# Reading the interface of a minibinder against a bacterial tRNA methyltransferase

The starting design was a 66-residue minibinder whose two helices lay against a putative bacterial tRNA (cytidine(34)-2'-O)-methyltransferase.

Target sequence: MLFNIVLVEPEIPANTGNIARTCSVTGCSLHLVKPLGFSIEDKYLKRAGLDYWNTLDINLYNNLDDFLAKTNPALLYYATTKAKRGFTEIAYPTGAYFVFGKETKGLPEMLLRKEQERCIRVPMGFQARSLNLSNTVAIVVYEAFRQHGFQGLS

Starting binder: SIELLEFAIDDLREAKRDLREYAEYYRSKDGGPSPEEARWLRAVERALDITLRYLERRLREERARQ

Backbone model:
Amino acid sequence: MLFNIVLVEPEIPANTGNIARTCSVTGCSLHLVKPLGFSIEDKYLKRAGLDYWNTLDINLYNNLDDFLAKTNPALLYYATTKAKRGFTEIAYPTGAYFVFGKETKGLPEMLLRKEQERCIRVPMGFQARSLNLSNTVAIVVYEAFRQHGFQGLS
Amino acid sequence: SIELLEFAIDDLREAKRDLREYAEYYRSKDGGPSPEEARWLRAVERALDITLRYLERRLREERARQ
């Protein structure tokens, strides 16, 4: 049972490295939507302990439109700080995609307005204190596994 | 594997620590969280605790088989 983690235009290699580790541990596929704020060969990406990088299912997309054209919209859930339903309030299907935006700005506002029914609220920031992106991803991913009785997480 | 379970537990412990610091910061500012937001943050922490307890039990079980 696999879920999908999508990073749209990620900026900080250490965050992507930590998220890749979470994917390796959980068996999730990782999807990176260009542009990236770093090289895939970046030392900070490698320094995050990505001994598993070569065994991880990593998918690259030229841009957000490219990603959207290649995925089932019924499986997409967009993480934002401003959504009606909290991420714990939604039942996730097998194969769900959890879509996260760039560290500095999140996902494009026009996308979120268009896809309001697919948005999930995540605890990411308040004033000067922000929850780290990789920790937010971990929280959402492990909630999805909890909903499924931790199947595939053993 | 033991190594994968240890990594998962470490991931969640770090995420929980970060969430706690975030929540404490939020409570300390003017206005703080609404009652709805506070309930939601508690629900998130409960979900993390359930997952951590599961993984910790699985780790103990796996170590006992060694």
């Amino acid at each position: 049972m696999l879920f999908n983690i999508v990073l749209v235009e990620p900026e900080i290699p250490a965050n992507t490295g930590n998220i890749a580790r979470t994917c390796s541990v959980t068996g999730c596929s990782l999807h990176l939507v260009k542009p990236l704020g770093f090289s895939i060969e970046d030392k900070y990406l490698k320094r995050a302990g990505l001994d598993y990088w070569n065994t991880l299912d990593i998918n690259l997309y030229n841009n957000l439109d490219d990603f959207l054209a290649k995925t089932n919209p019924a499986l997409l859930y967009y993480a934002t700080t401003k959504a009606k339903r909290g991420f714990t309030e939604i039942a996730y299907p097998t194969g769900a995609y959890f879509v996260f935006g760039k560290e500095t700005k999140g996902l494009p506002e026009m996308l979120l307005r268009k896809e309001q029914e697919r948005c999930i609220r995540v605890p990411m920031g308040f004033q000067a204190r922000s929850l780290n992106l990789s920790n937010t991803v971990a929280i959402v991913v492990y909630e999805a596994f909890r909903q499924h009785g931790f199947q595939g997480l053993s | 594997s033991i190594e994968l379970l240890e990594f998962a537990i470490d991931d969640l412990r770090e995420a929980k620590r970060d969430l706690r610091e975030y929540a404490e910061y939020y409570r300390s500012k003017d206005g703080g969280p609404s009652p709805e937001e506070a309930r939601w943050l508690r629900a998130v922490e409960r979900a993390l605790d359930i997952t951590l307890r599961y993984l910790e039990r699985r780790l103990r079980e796996e170590r006992a088989r060694q």

Along the binder's first helix, L4 and F7 met target V25, A8 and L12 rested on target Y142, and D18 hydrogen-bonded to target N135 and the backbone of target N132. Binder L19 and Y22 lay against target L131. On the second helix, W40 covered a patch around target F87 and P123, while T51 and Y54 reached target F150.

All structures and effects on binding were computed from a model's assessment of the interface, and none was measured. Each variant was compared with its parent, the best design up to that point. Mutations always refer to the binder, and target residues are labelled as such.

## 1. Y25F

Y25F left predicted binding about the same. On the first helix, phenylalanine lay against target A128 and R129 just as tyrosine had, suggesting that the hydroxyl added little. The starting design remained the parent.

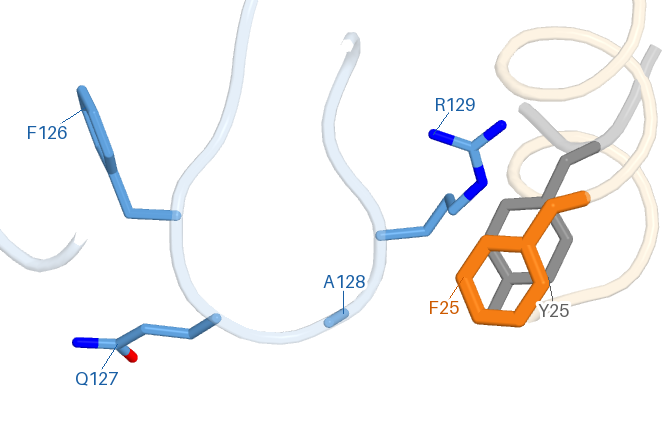
Y25F beside target F126, Q127, A128 and R129, with the old side chain in gray, the new one in orange and target residues in blue. Only one of the repeated predictions is pictured each time, with dashes for its possible hydrogen bonds; the description keeps to bonds found in a majority of the models.

## 2. L19E

L19E weakened predicted binding and was dropped. Leucine on the first helix had rested against target L131, which glutamate only grazed, and the hydrogen bond from binder D11 to target T22 disappeared. A carboxylate was probably a poor partner for this nonpolar spot.

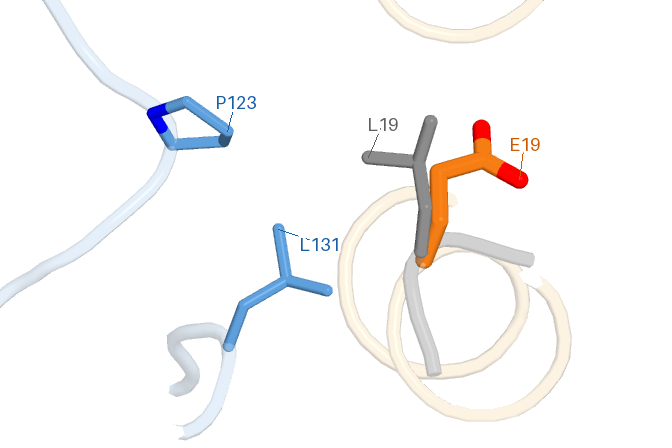
L19E with target P123 and L131.

## 3. E14F+Y26R+W40T

With E14F+Y26R+W40T, the modelled interface deteriorated, and the parent was retained. W40 had spread across target G86, F87 and R121 through P123, whereas threonine offered only a hydrogen bond to target R121. Position 14 stayed at the fringe of target N135, and position 26 had no lasting contact in either form. Binder D18 also lost its hold on target L131 and the N132 backbone. The missing aromatic surface may have mattered, but the mutations were not separated.

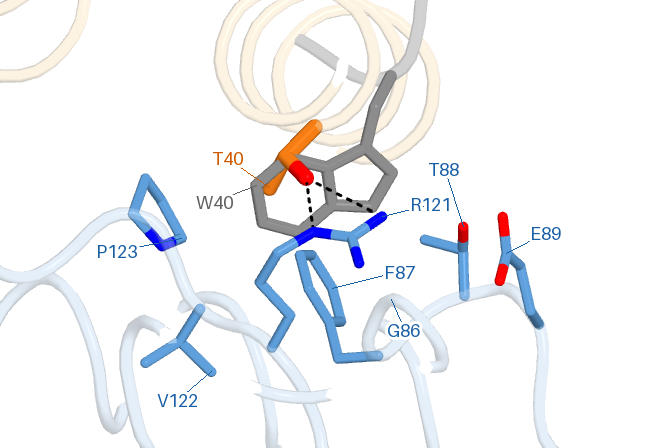
W40T among target G86 to E89 and R121 to P123.

## 4. L48F

L48F was predicted to be harmful and was not kept. Both side chains reached target I139 from the second helix, but binder A8 came away from target Y142, and binder D18 lost its hydrogen bond to the target N132 backbone. The larger ring may have nudged the neighbouring helix out of place.

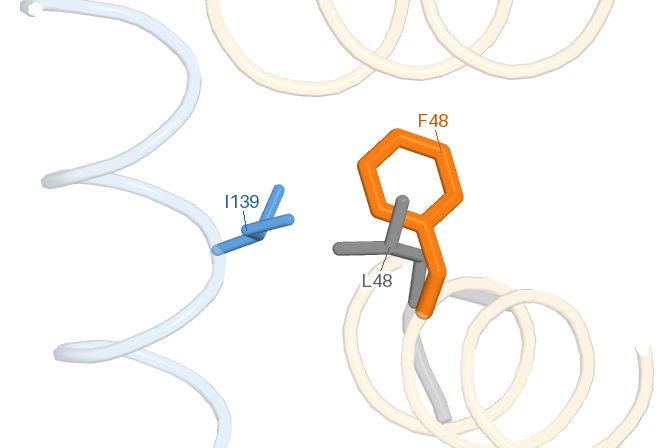
L48F next to target I139.

## 5. F7G+E36R+Y54I

F7G+E36R+Y54I brought a predicted gain and became the parent. On the second helix, E36 had lacked a stable partner. Arginine formed a salt bridge with target E89 and a hydrogen bond to the target K84 backbone, although it also approached the positive charge of target R121. I54 kept tyrosine's contact with target F150 and added target L153 and S154.

On the first helix, glycine gave up the packing of F7 against target R21 and V25, while binder L4 gained target R21, S24 and Y52. Removing the ring may have let that end settle differently. Any of the three mutations could have contributed to the gain.

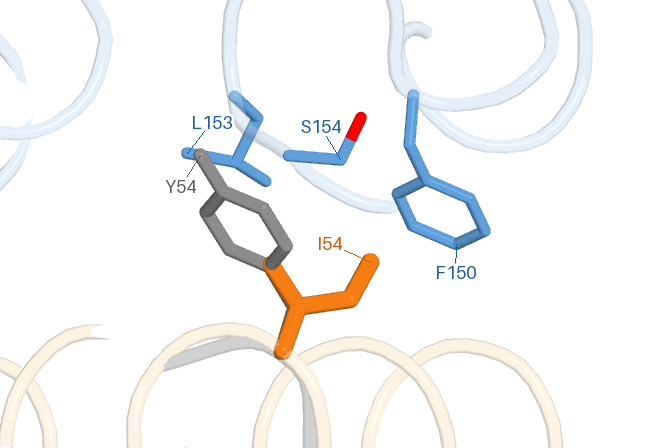
Y54I with target F150, L153 and S154, the old binder superimposed on the new pose.

## 6. E14R+W40Y+I50V

Predicted binding was much weaker with E14R+W40Y+I50V, so the parent stood. Tyrosine at 40 kept target F87, reached target G86 and hydrogen-bonded to the target R121 backbone, but lost tryptophan's contact with target P123. Position 14 still only brushed target N135, and position 50 still met target F150. Binder D18 lost its salt bridge to target R129 and its bond to the target N132 backbone. These losses may have contributed, though no single mutation could be blamed.

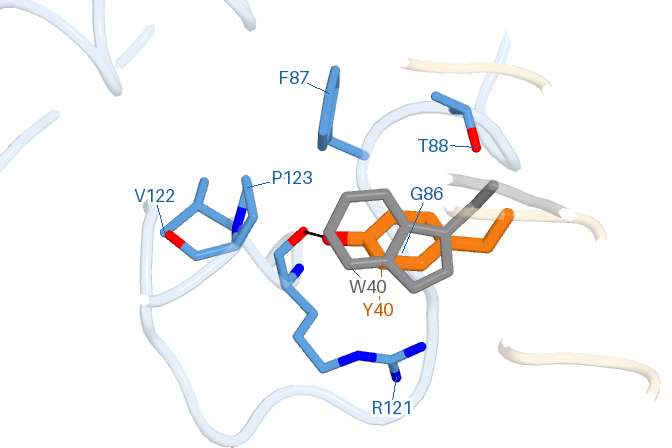
W40Y among target G86 to T88 and R121 to P123.

## 7. E3K+D18E+R58S

E3K+D18E+R58S produced a large predicted loss and was discarded. Glutamate at 18 preserved the hydrogen bonds to target N132 and N135 but lost the salt bridge and backbone hydrogen bond with target R129. The charge was unchanged, so the extra methylene may have spoiled the geometry. On the second helix, the short S58 lacked arginine's hydrogen bond to the target L153 backbone. Near the binder's N-terminus, K3 lost only a faint contact with target Y52. Damage at separate sites may have added up.

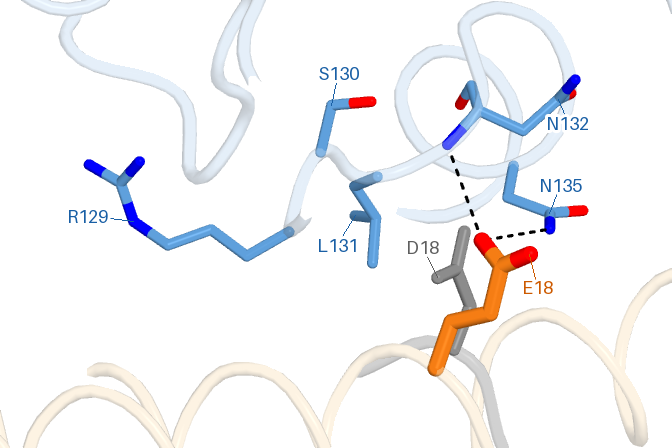
D18E with target R129 to N132 and N135.

## 8. L4V

L4V was predicted to be harmless, but gave no advantage and was not adopted. Leucine had touched target R21, S24, V25 and Y52, of which the shorter valine kept only the last. A new hydrogen bond from binder R58 to the target V25 backbone may have compensated, or the lost packing may have mattered little.

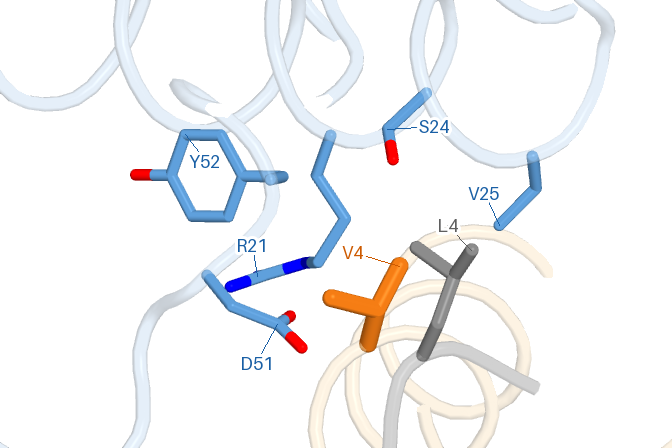
L4V with target R21, S24, V25, D51 and Y52.

## 9. E14Q+E21K

The E14Q+E21K variant was less likely to bind, by the model, and was set aside. Position 14 remained marginal to target N135. Farther along the first helix, E21 had formed a salt bridge with target R129, while lysine found no stable partner. Binder D18 also lost its salt bridge to that arginine and its bond to the target N132 backbone. Charge reversal beside a positive residue was a plausible cause, though it was not tested alone.

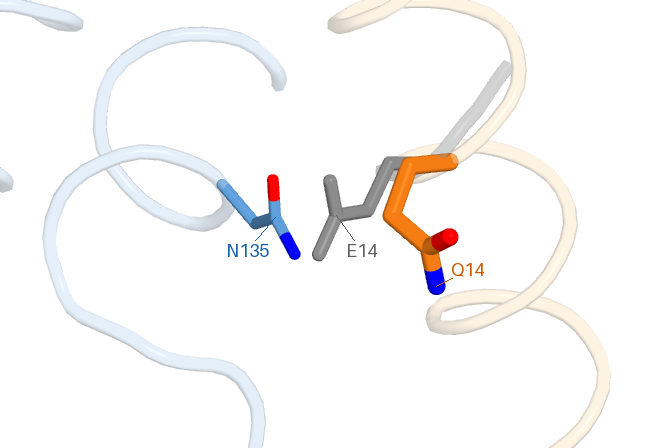
E14Q beside target N135.

## 10. L12G+Y22H+A47P

L12G+Y22H+A47P made little difference to predicted binding, and the parent stayed. Glycine at 12 lost target Y142. Histidine at 22 kept target L131 but not target P123 or R129. On the second helix, proline at 47 added target Y142 and E143 to alanine's contact with target R146. Glycine and proline usually destabilize helices, so the even result may have concealed offsetting effects.

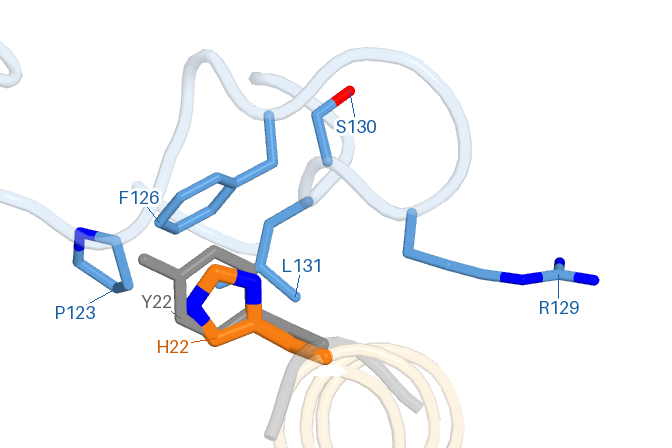
Y22H with target P123, F126 and R129 to L131.

## 11. V44T

V44T was neutral in the prediction and was not carried forward. Threonine resembles valine in shape but carries a hydroxyl. From the second helix it kept target F87 and traded target I139 for packing and a hydrogen bond with target E143. Meanwhile, binder D18 lost its salt bridge to target R129 and its bond to the target N132 backbone, perhaps cancelling any benefit.

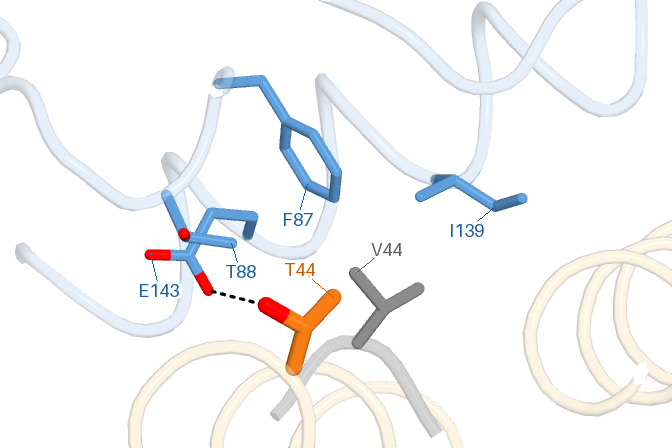
V44T with target F87, T88, I139 and E143.

## 12. A43I

A43I improved the modelled interface and joined the parent. Alanine on the second helix had made no lasting contact, whereas isoleucine reached target T88 and R146. The larger side chain probably filled unused space against the nonpolar parts of those residues. Binder T51 also gained target L153, and binder R58 hydrogen-bonded to the target V25 backbone. Here the gain could be assigned to one mutation.

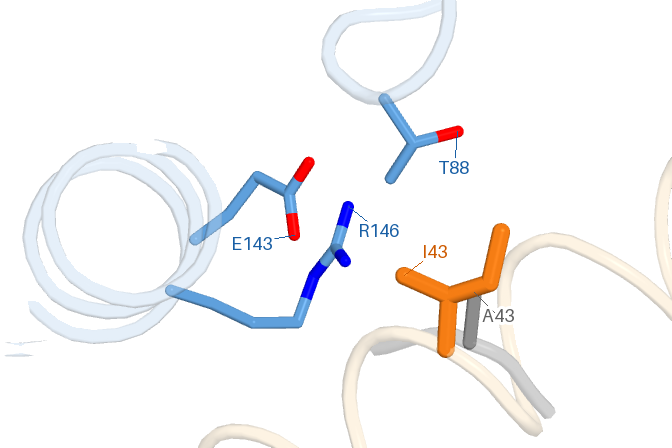
A43I with target T88, E143 and R146.

## 13. Y22A

Y22A gave a predicted loss, so tyrosine was retained. Its ring had lain across target P123, S130 and L131, while alanine met only target F126. Binder Y26 and L41 also picked up target F126, but binder D18 lost its bond to the target N132 backbone. Since histidine had been tolerated in variant 10, a ring able to reach target L131 may have been the useful feature.

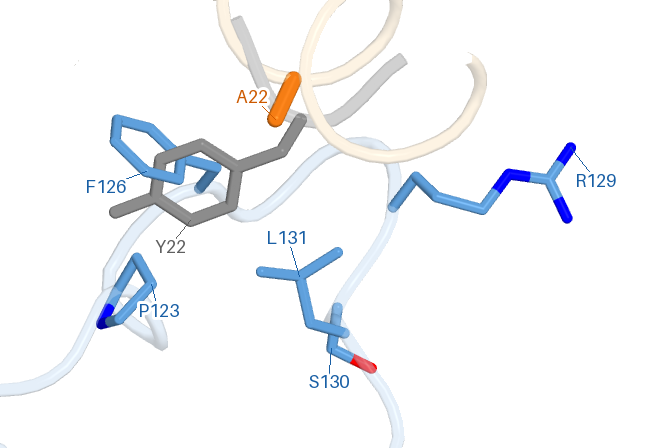
Y22A with target P123, F126 and R129 to L131.

## 14. A8D+Y22G+R58G

The modelled interface deteriorated sharply with A8D+Y22G+R58G, which was rejected. The binder adopted a different pose: position 8, formerly against the nonpolar target V25, now formed a salt bridge with target R121. Glycine at 22 lost all of tyrosine's packing, and glycine at 58 lost the hydrogen bonds to the backbones of target V25 and L153. Disturbing several anchors together probably undid the original placement.

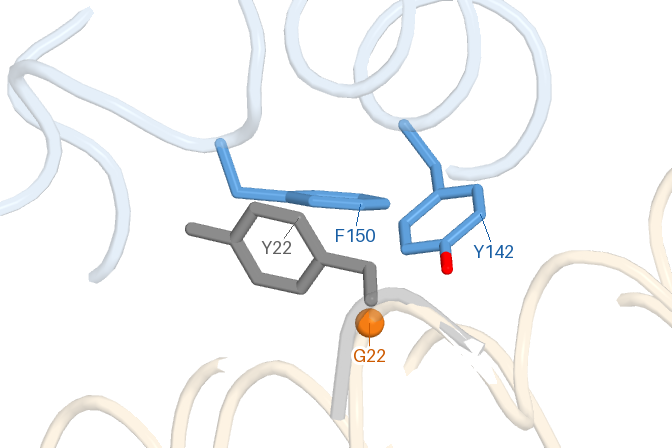
Y22G with target Y142 and F150, the old binder superimposed on the new pose.

## 15. L12V+W40T

Predicted binding was stronger with L12V+W40T, which became the parent. Valine preserved leucine's contact with target Y142. Threonine at 40 gave up target P123 but stayed against target F87 and T88, adding a hydrogen bond to the latter.

In variant 3, the same threonine had bonded to target R121 as part of a predicted loss. The presence of binder R36 and I43 may now have favored a different arrangement. The accompanying mutations also differed, however, and neither variant isolated W40T.

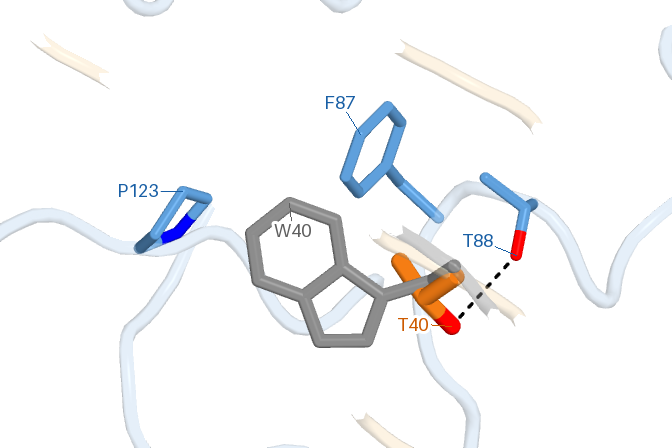
W40T with target F87, T88 and P123.

## 16. E21Q

E21Q brought neither a predicted gain nor a loss, and was not kept. In this parent, E21 no longer held its earlier salt bridge to target R129, and glutamine likewise had no stable partner. Removing an unpaired charge apparently cost little.

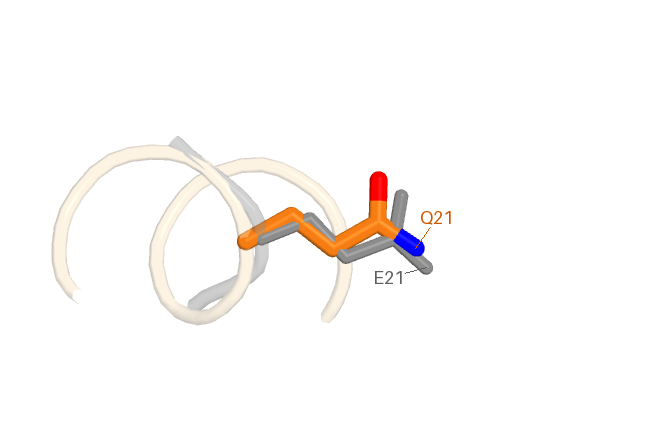
E21Q, with no target residue near enough to be drawn.

## 17. Y26R

With Y26R, predicted binding was essentially unchanged, and the parent remained. Neither side chain at this first-helix position engaged the target consistently. That hinted that Y26R had not driven the loss in variant 3, although the parent there was different.

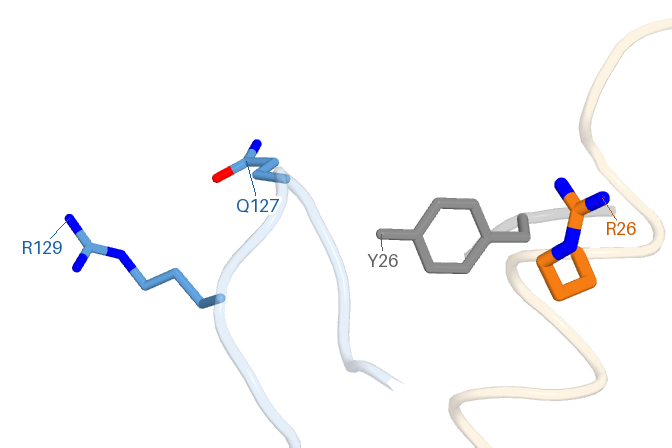
Y26R with target Q127 and R129.

## The resulting design and what the target favors

The best design was variant 15, carrying F7G+L12V+E36R+W40T+A43I+Y54I. Its predicted binding was far stronger than that of the starting design, and its interface was modelled with confidence.

Final binder: SIELLEGAIDDVREAKRDLREYAEYYRSKDGGPSPREARTLRIVERALDITLRILERRLREERARQ

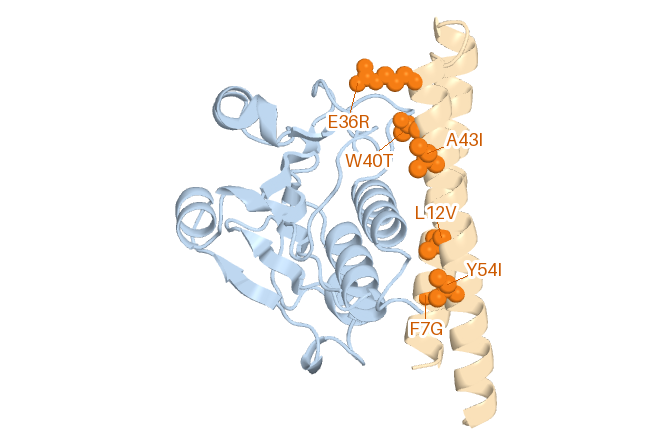
The whole final complex, with the target in pale blue, the binder in pale orange and side chains that differ from the start as orange spheres.

On the binder's first helix, the predictions favored nonpolar residues at 4, 8 and 12, facing target Y52, V25 and Y142, with some freedom in size at 4 and 12. They also favored aspartate at 18 beside target N132 and N135, leucine over glutamate at 19, and a ring at 22. The bond from D18 to the target N132 backbone vanished in several poorer variants but also in a neutral one, so its loss was only a warning sign.

On the second helix, the clearest preference was for isoleucine over alanine at 43, against target T88 and R146. Arginine at 36 near target E89, threonine at 40 near target T88, and isoleucine at 54 against target F150 and L153 were favored within combinations. Arginine at 58 supplied hydrogen bonds to the target backbone, and both combinations that removed it fared much worse.

The predictions argued against a negative charge at 19, phenylalanine at 48 and a very small residue at 22. With less certainty, because other mutations came along, they also disfavored aspartate at 8, a longer acid at 18 and lysine at 21 near target R129.